The target is the lipoprotein-releasing system ATP-binding protein LolD from Eubacteriales.

Target sequence: MKIELKDIKKSYQIPGQDEFKVLKGINFLISQGEYISIIGRSGCGKTTLLKIVGLLDIPTEGDVIIDGVKEKELWNDELADLRRRKLGFIFQDYFLLEHLTVLDNMILPALLDKAEEKKSLERAEELANYLQIDNRLLLKYPKELSGGEKQRVAIARALFNDPDILLADEPSGNLDEQSKKNVEKIFKDLHENINKSILLVTHDLEFAKWSEKCYQLQNGVLVKG

Starting minibinder sequence: SKRKKRVAREIKMAIEELKKQLAEYRKDPERYRGEIEKTEFGILYLEDRYPRLEEVIEEEANQ

Predicted complex (target, then binder):
């Protein structure tokens, strides 16, 4: 799966205020198997850019192109299917549902679908083994987990439907140094050995060094990092 | 099934709690700009992935 942004602009209109221009002409391409990072200051538009690449937000101007087809030429059901089946999201705050078990959080992407429960449980165990999530944690709740364990569960959730592209928003921002190192190694393995495409947005230059390409989001445009 | 209904209710409750938290952050948006952005992203993700939660809840209630 390949996603291309052509001259992407994004603005927000606040009633009673001037237009706020966040993205001022973004040209960006992520091809199959690429590991790309985007760095920049907090509030510079990294999350806005990630949402547009993730097909969760529509740009004010410009084109999003998915395997050669413009996003605006796709039906809403087609876009929803692409997001659910092809894109995995990893959040800084883990975004685990506190009243669901670890297991239910891991299988969440397929839980309301017609997926067979036995196959979902087998996939969850496979991912738990891969991400070193102790099987004894599966029936626990997120509040019983460390930050590092929470993030590995969130990564498992993102991987559950076997997506082509992982979209990560500050995935180590709330982690101690050892857990950060662990997440960095997981992302390296996903890219090098499993051939996932990864878009990482972060302010952490040490984490960004693991990517093949690094861009800086500055004044609403991308420059080489 | 009962598991689907329970999960749909939990996702709905999580969205509602995030919206309450977002409203609190928006009372001082300069201070909570980062939190607002993250909370908005979470709500957007959940609502996109799990549309029609109320239909799932009502269907399971009628069985």
């Amino acid at each position: 799966m390949k996603i291309e942004l052509k001259d992407i602009k994004k603005s927000y209109q606040i009633p009673g205020q001037d237009e706020f221009k966040v993205l001022k002409g973004i040209n960006f391409l992520i091809s199959q198997g690429e590991y790309i990072s985007i760095i920049g200051r907090s509030g510079c538009g990294k999350t806005t850019l990630l949402k547009i690449v993730g097909l969760l937000d529509i740009p004010t101007e410009g084109d999003v192109i998915i395997d050669g087809v413009k996003e605006k030429e796709l039906w809403n059901d087609e876009l929803a299917d692409l997001r659910r089946r092809k894109l995995g999201f990893i959040f800084q705050d883990y975004f685990l549902l506190e009243h669901l078990t670890v297991l239910d959080n891991m299988i969440l992407p397929a839980l309301l679908d017609k997926a067979e429960e036995k196959k979902s449980l087998e996939r969850a165990e496979e991912l738990a083994n891969y991400l070193q999530i102790d099987n004894r944690l599966l029936l626990k709740y997120p509040k019983e987990l460390s930050g590092g364990e929470k993030q590995r569960v969130a990564i498992a959730r993102a991987l559950f439907n076997d997506p082509d592209i992982l979209l990560a928003d500050e995935p180590s921002g709330n982690l101690d140094e050892q857990s950060k190192k662990n997440v960095e190694k997981i992302f390296k393995d996903l890219h090098e050995n499993i051939n996932k495409s990864i878009l990482l947005v972060t302010h952490d230059l040490e984490f960004a060094k693991w990517s093949e390409k690094c861009y800086q989001l500055q004044n609403g445009v991308l420059v080489k990092g | 099934s009962k598991r689907k209904k329970r999960v749909a209710r939990e996702i709905k409750m999580a969205i509602e709690e995030l919206k309450k938290q977002l409203a609190e952050y928006r009372k001082d948006p300069e201070r909570y700009r980062g939190e607002i952005e993250k909370t908005e992203f979470g709500i957007l993700y959940l609502e996109d992935r799990y549309p029609r939660l109320e239909e799932v809840i009502e269907e399971e209630a009628n069985q």

All structures and binding outcomes here are computed predictions, not laboratory measurements.

The first mutant combines F41M, D48S and Y50W in the binder, written F41->M, D48->S and Y50->W, and is predicted to be tolerated, with no gain. The starting design therefore remains the template, the best design so far, on which each mutant is built and against which it is judged. Binder F41 lies against target T47, L50, K51, L56, F89, F91 and D169, whereas methionine reaches K51, F91 and F95. S48 trades a salt bridge to target R83 for a backbone hydrogen bond, and W50 loses tyrosine's hydrogen bond to the target L108 backbone. New contacts, including a salt bridge from binder R52 to target D77, may compensate.

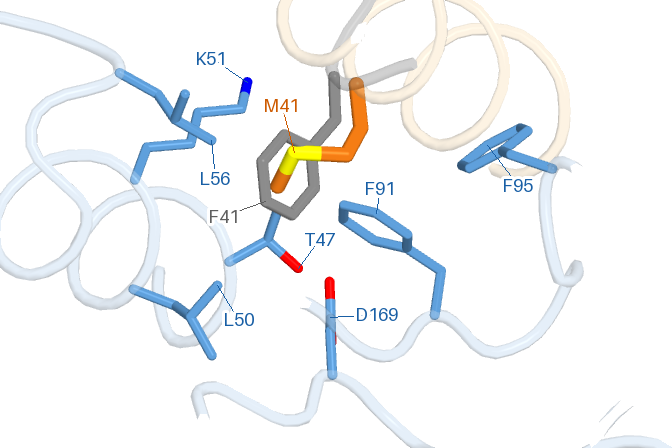
F41->M among target T47, K51, L56, F91 and F95, with the old side chain gray, the new one orange and target residues blue. Here and below, any dashes link polar atoms that lie close in one sampled model; the text follows the consensus of the predictions, so the two can differ.

R49->N, in the binder's second helix, is predicted to be harmless, and the template stays. Arginine hydrogen-bonds to the backbone of target R83 and L87 and rests against R84, while the shorter asparagine only grazes R83 and R84. Those bonds appear dispensable.

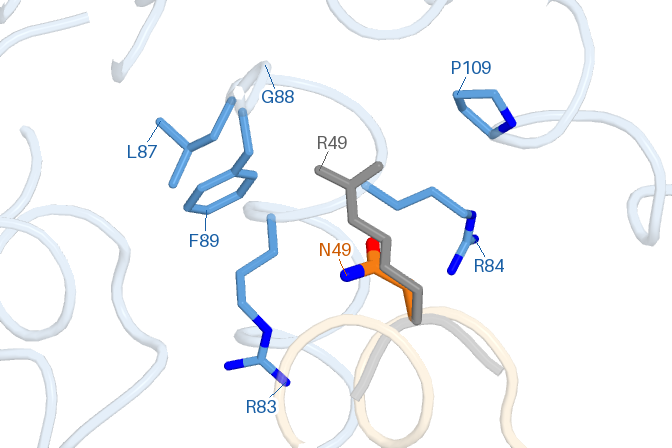
R49->N near target R83, R84 and L87.

Y45->L, on the same helix, underperforms in silico and is dropped. Tyrosine sits among target F89, F91 and F95; leucine keeps F89 and F91 but exchanges F95 for L56. A broad ring probably fills this aromatic patch better than a smaller, branched side chain.

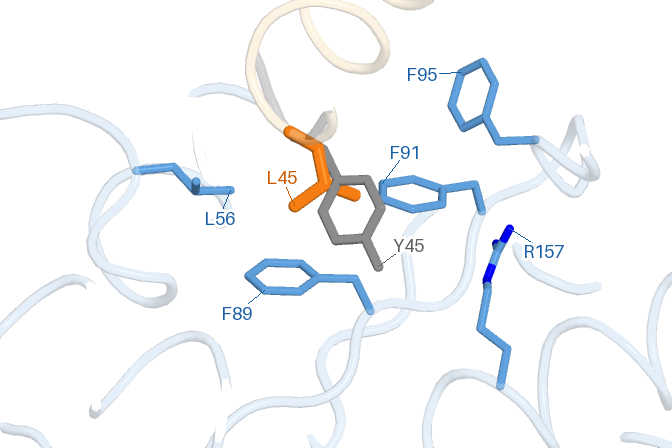
Y45->L with target L56, F89, F91 and F95.

Combining Y45->L with the first-helix substitutions V7->W and E10->N is predicted to be severely damaging, so none is kept. Binder V7 nestles against target L100, L111 and L112, but tryptophan meets I107 and L111 and hydrogen-bonds to D104. N10 loses target H99, and binder K4 loses its bond to the target D113 backbone. Tryptophan may be too bulky for valine's place among the leucines, though its effect is not isolated.

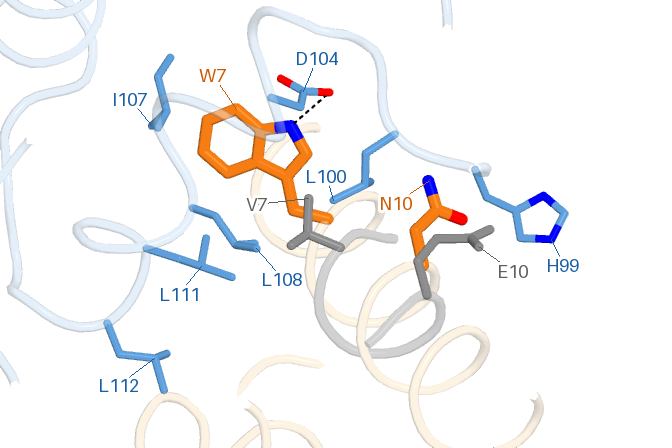
V7->W and E10->N with target H99, L100, D104, I107, L111 and L112.

E10->R makes little predicted difference and is not adopted. Like glutamate, arginine lies along target H99 and L100, and it adds a hydrogen bond to the H99 backbone. The sign of the charge seems unimportant here.

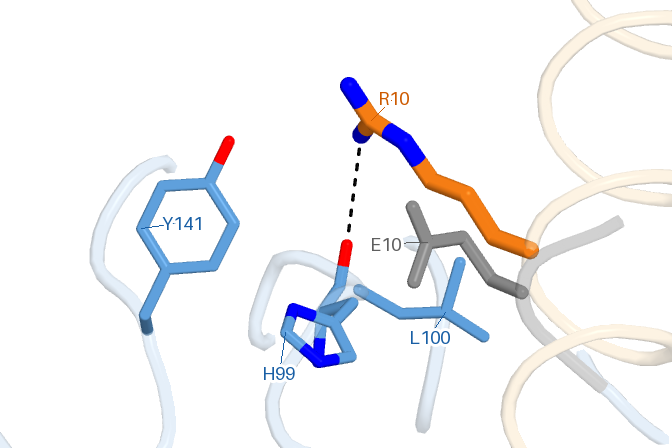
E10->R beside target H99, L100 and Y141.

In the second helix, G42->S is predicted to be tolerated, leaving the template unchanged. Glycine hardly reaches target F95, while serine settles against it. There is apparently room for a small side chain, but little reward.

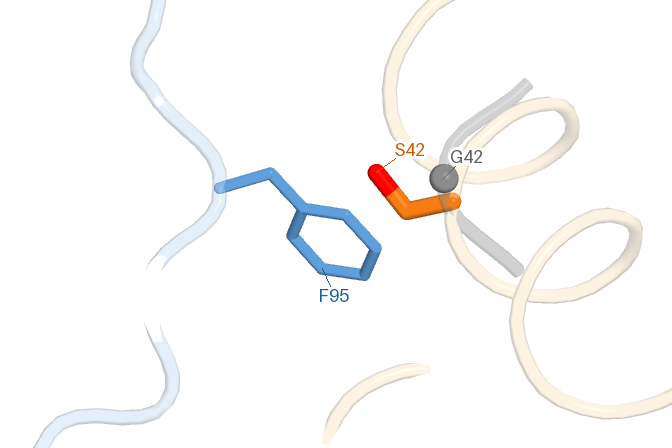
G42->S next to target F95.

The E10->M mutant performs about as well as the template in silico and is set aside. Methionine preserves the contacts with target H99 and L100, suggesting that they need no charge. Nearby, binder M13 gains contact with target H99, while binder R6 loses its salt bridge to target D104.

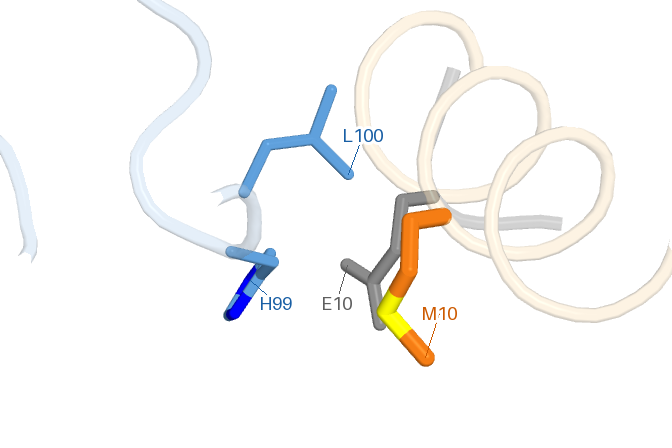
E10->M beside target H99 and L100.

Y45->W outperforms the template in silico and replaces it. Tryptophan retains target F89 and F91, gives up F95 and reaches R157. Elsewhere, binder K4 and R6 gain packing against target L111 and L100, respectively, while binder K4 and R49 lose hydrogen bonds to the target backbone. Since leucine also gives up F95, that contact alone cannot explain the outcomes at position 45. The order of leucine, tyrosine and tryptophan instead suggests a preference for a large aromatic surface, which can also pair well with an arginine.

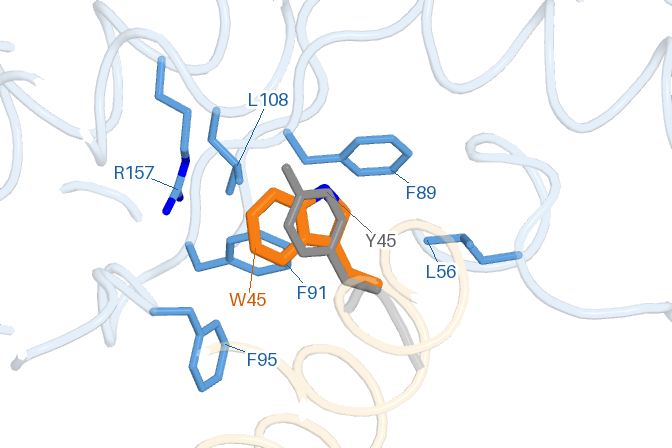
Y45->W among target F89, F91, F95 and R157.

On the W45 template, L53->F is predicted to be harmless but is not retained. This second-helix leucine touches target L111 and L112, whereas phenylalanine merely brushes L112. Binder R49 and E59 also lose packing against target L112 and K114, respectively, so this region seems forgiving.

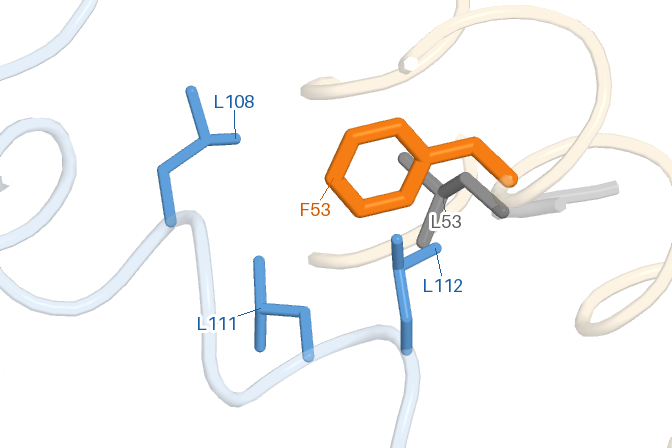
L53->F near target L108, L111 and L112.

G34->S is predicted to be advantageous and joins W45 in the template. Glycine has no stable target contact, while serine hydrogen-bonds to S42 in a target loop. The gain plausibly comes from pairing these small polar residues, though replacing a flexible glycine may also steady the second helix.

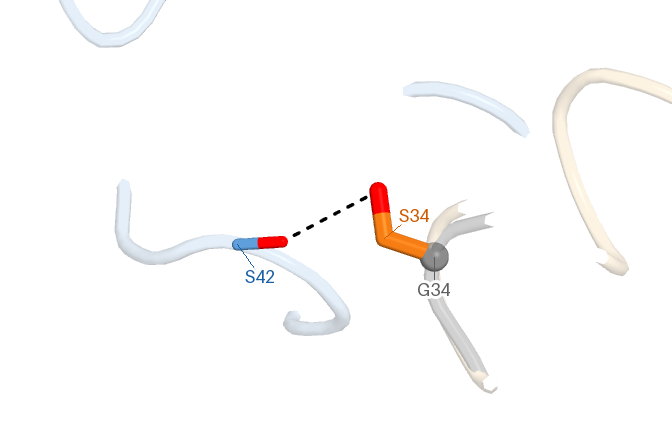
G34->S beside target S42.

D48->G underperforms by a wide margin in silico and is discarded. Aspartate lies against target L56 and R83 and forms a salt bridge with R83; glycine offers only a backbone hydrogen bond to that arginine. The earlier S48 mutant also lacks the salt bridge yet is tolerated, albeit with other substitutions and on another template. The penalty may therefore reflect the loss of all side-chain packing, together with glycine's tendency to loosen a helix, more than charge alone.

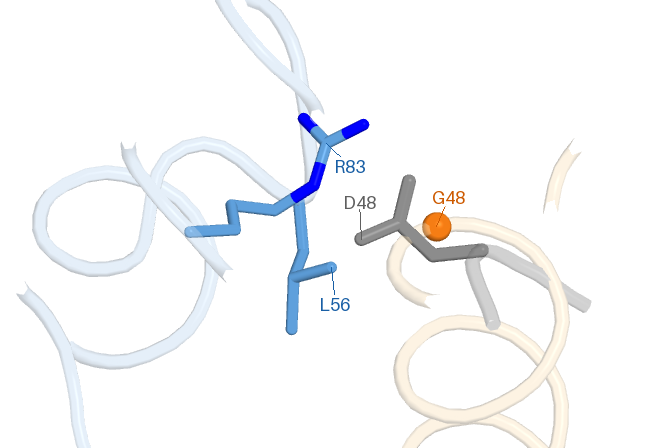
D48->G with target L56 and R83.

Together, A8->S, E37->M and L46->F are predicted to be helpful, and all three enter the template. Binder position 8 makes no lasting target contact before or after, and M37 touches target T47 as glutamate does. In the outgoing template L46 only skims target L97, but F46 lies against both F95 and L97. Binder V7 also gains target L108. Fuller hydrophobic packing by F46 is a plausible explanation, but no single substitution can be credited.

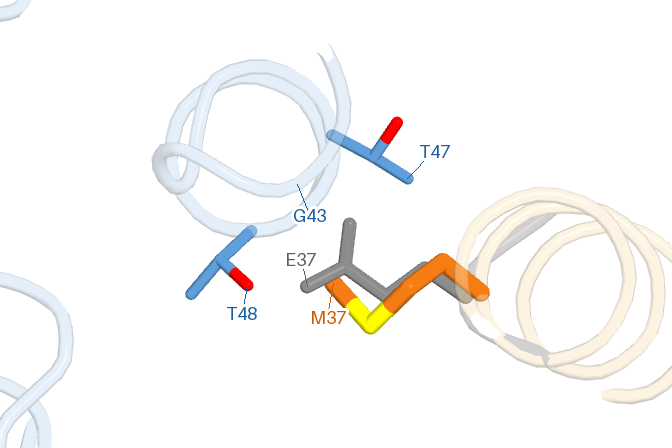
E37->M near target G43, T47 and T48.

E10->S is predicted to be neutral, so glutamate stays. Serine keeps target L100 and touches L97 in place of H99. Binder M13 picks up target H99, perhaps covering for the shorter side chain.

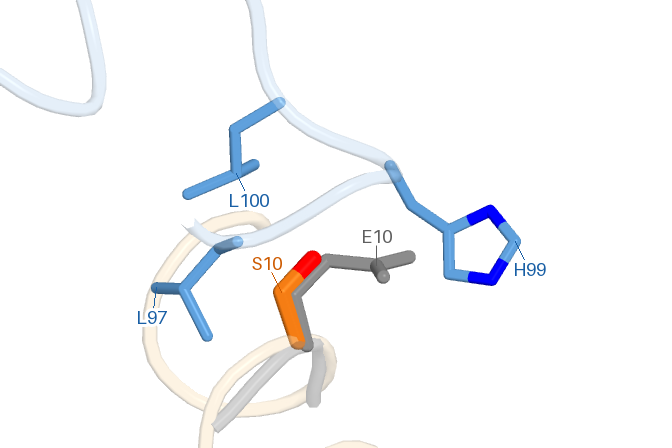
E10->S with target L97, H99 and L100.

With E10->A, the prediction is again about level, and the template holds. Alanine makes the same exchange of target H99 for L97 and keeps L100, suggesting that serine's hydroxyl adds little.

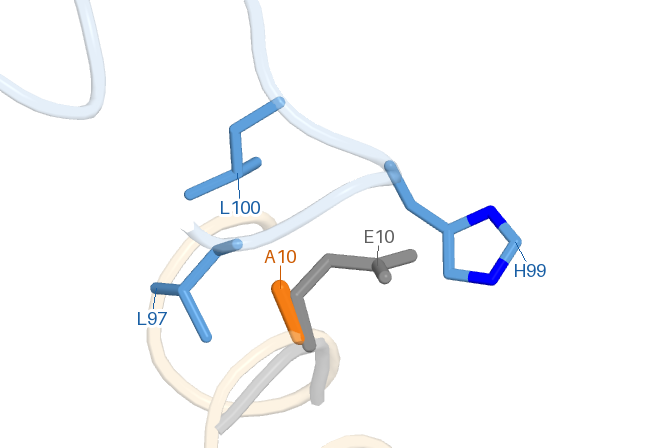
E10->A with target L97, H99 and L100.

The mutant carrying Q21->K, L44->D and P51->V is predicted to be very harmful and is rejected. It cannot be placed reliably on the target, so its contacts are unknown. In the template, binder Q21 and P51 have no consistent target partners, while L44 leans on target K51. Aspartate might seem a match for lysine, but it removes nonpolar surface and favors helices less than leucine does. That could explain the result, as could a change in the binder's fold from the other substitutions.

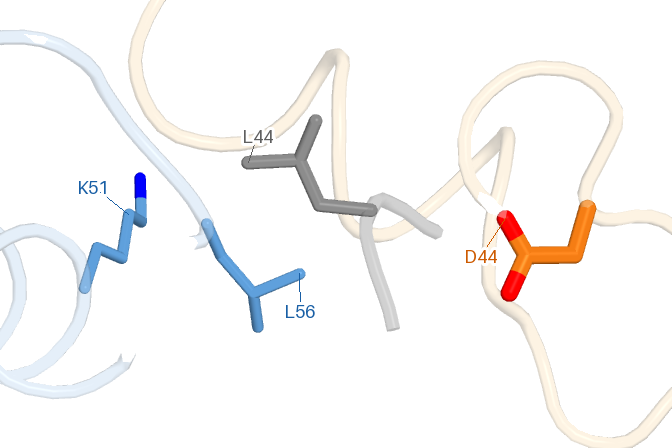
L44->D near target K51 and L56, with the mutant laid onto the template's pose.

F46->Y is predicted to be tolerated without benefit, and phenylalanine is kept. Tyrosine maintains the packing against target F95 and L97 and adds a hydrogen bond to the F95 backbone. The shared ring probably matters more than the hydroxyl.

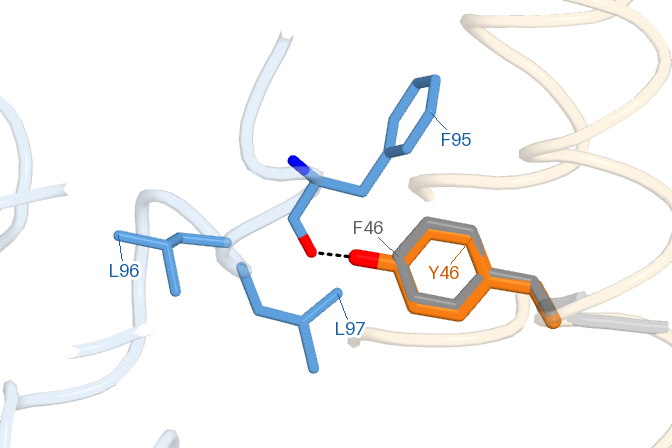
F46->Y beside target F95, L96 and L97.

The best design overall carries A8->S, G34->S, E37->M, Y45->W and L46->F. It far outperforms the starting design in silico, and its interface is predicted with confidence.

Final sequence: SKRKKRVSREIKMAIEELKKQLAEYRKDPERYRSEIMKTEFGILWFEDRYPRLEEVIEEEANQ

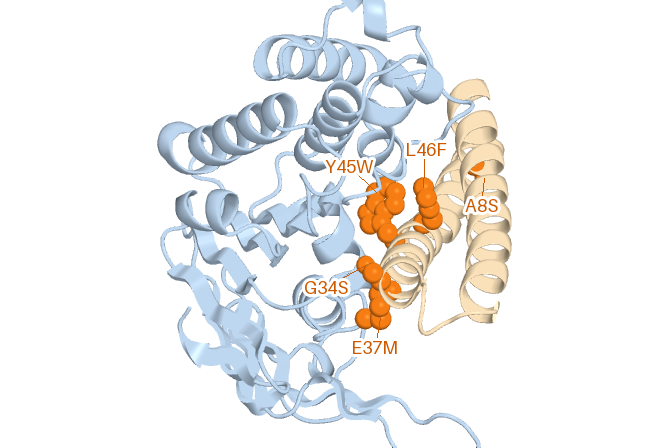
The whole final complex, with the target pale blue, the binder pale orange and side chains that differ from the start as orange spheres.

The predictions favor a binder whose second helix presents aromatic side chains to the target's phenylalanine-rich surface. Binder F41 and W45 meet target F89 and F91, and phenylalanine or tyrosine at 46 covers target F95 and L97. Polar contacts flank this core: binder S34 with target S42, binder K38 with target Q92 and D169, and binder D48 with target R83. On the first helix, the aliphatic V7 and I11 meet a leucine patch around target L108, while binder R3 and R6 pair with target D104. Tryptophan at 45 and serine at 34 have the clearest support, since each helps as a single substitution.

Binder position 10 accepts every side chain tried, and 42, 49 and 53 show some latitude. The predictions disfavor leucine at 45 and especially glycine at 48. Tryptophan at 7 and aspartate at 44 also deserve caution, although the evidence against each comes only from a mutant with several substitutions.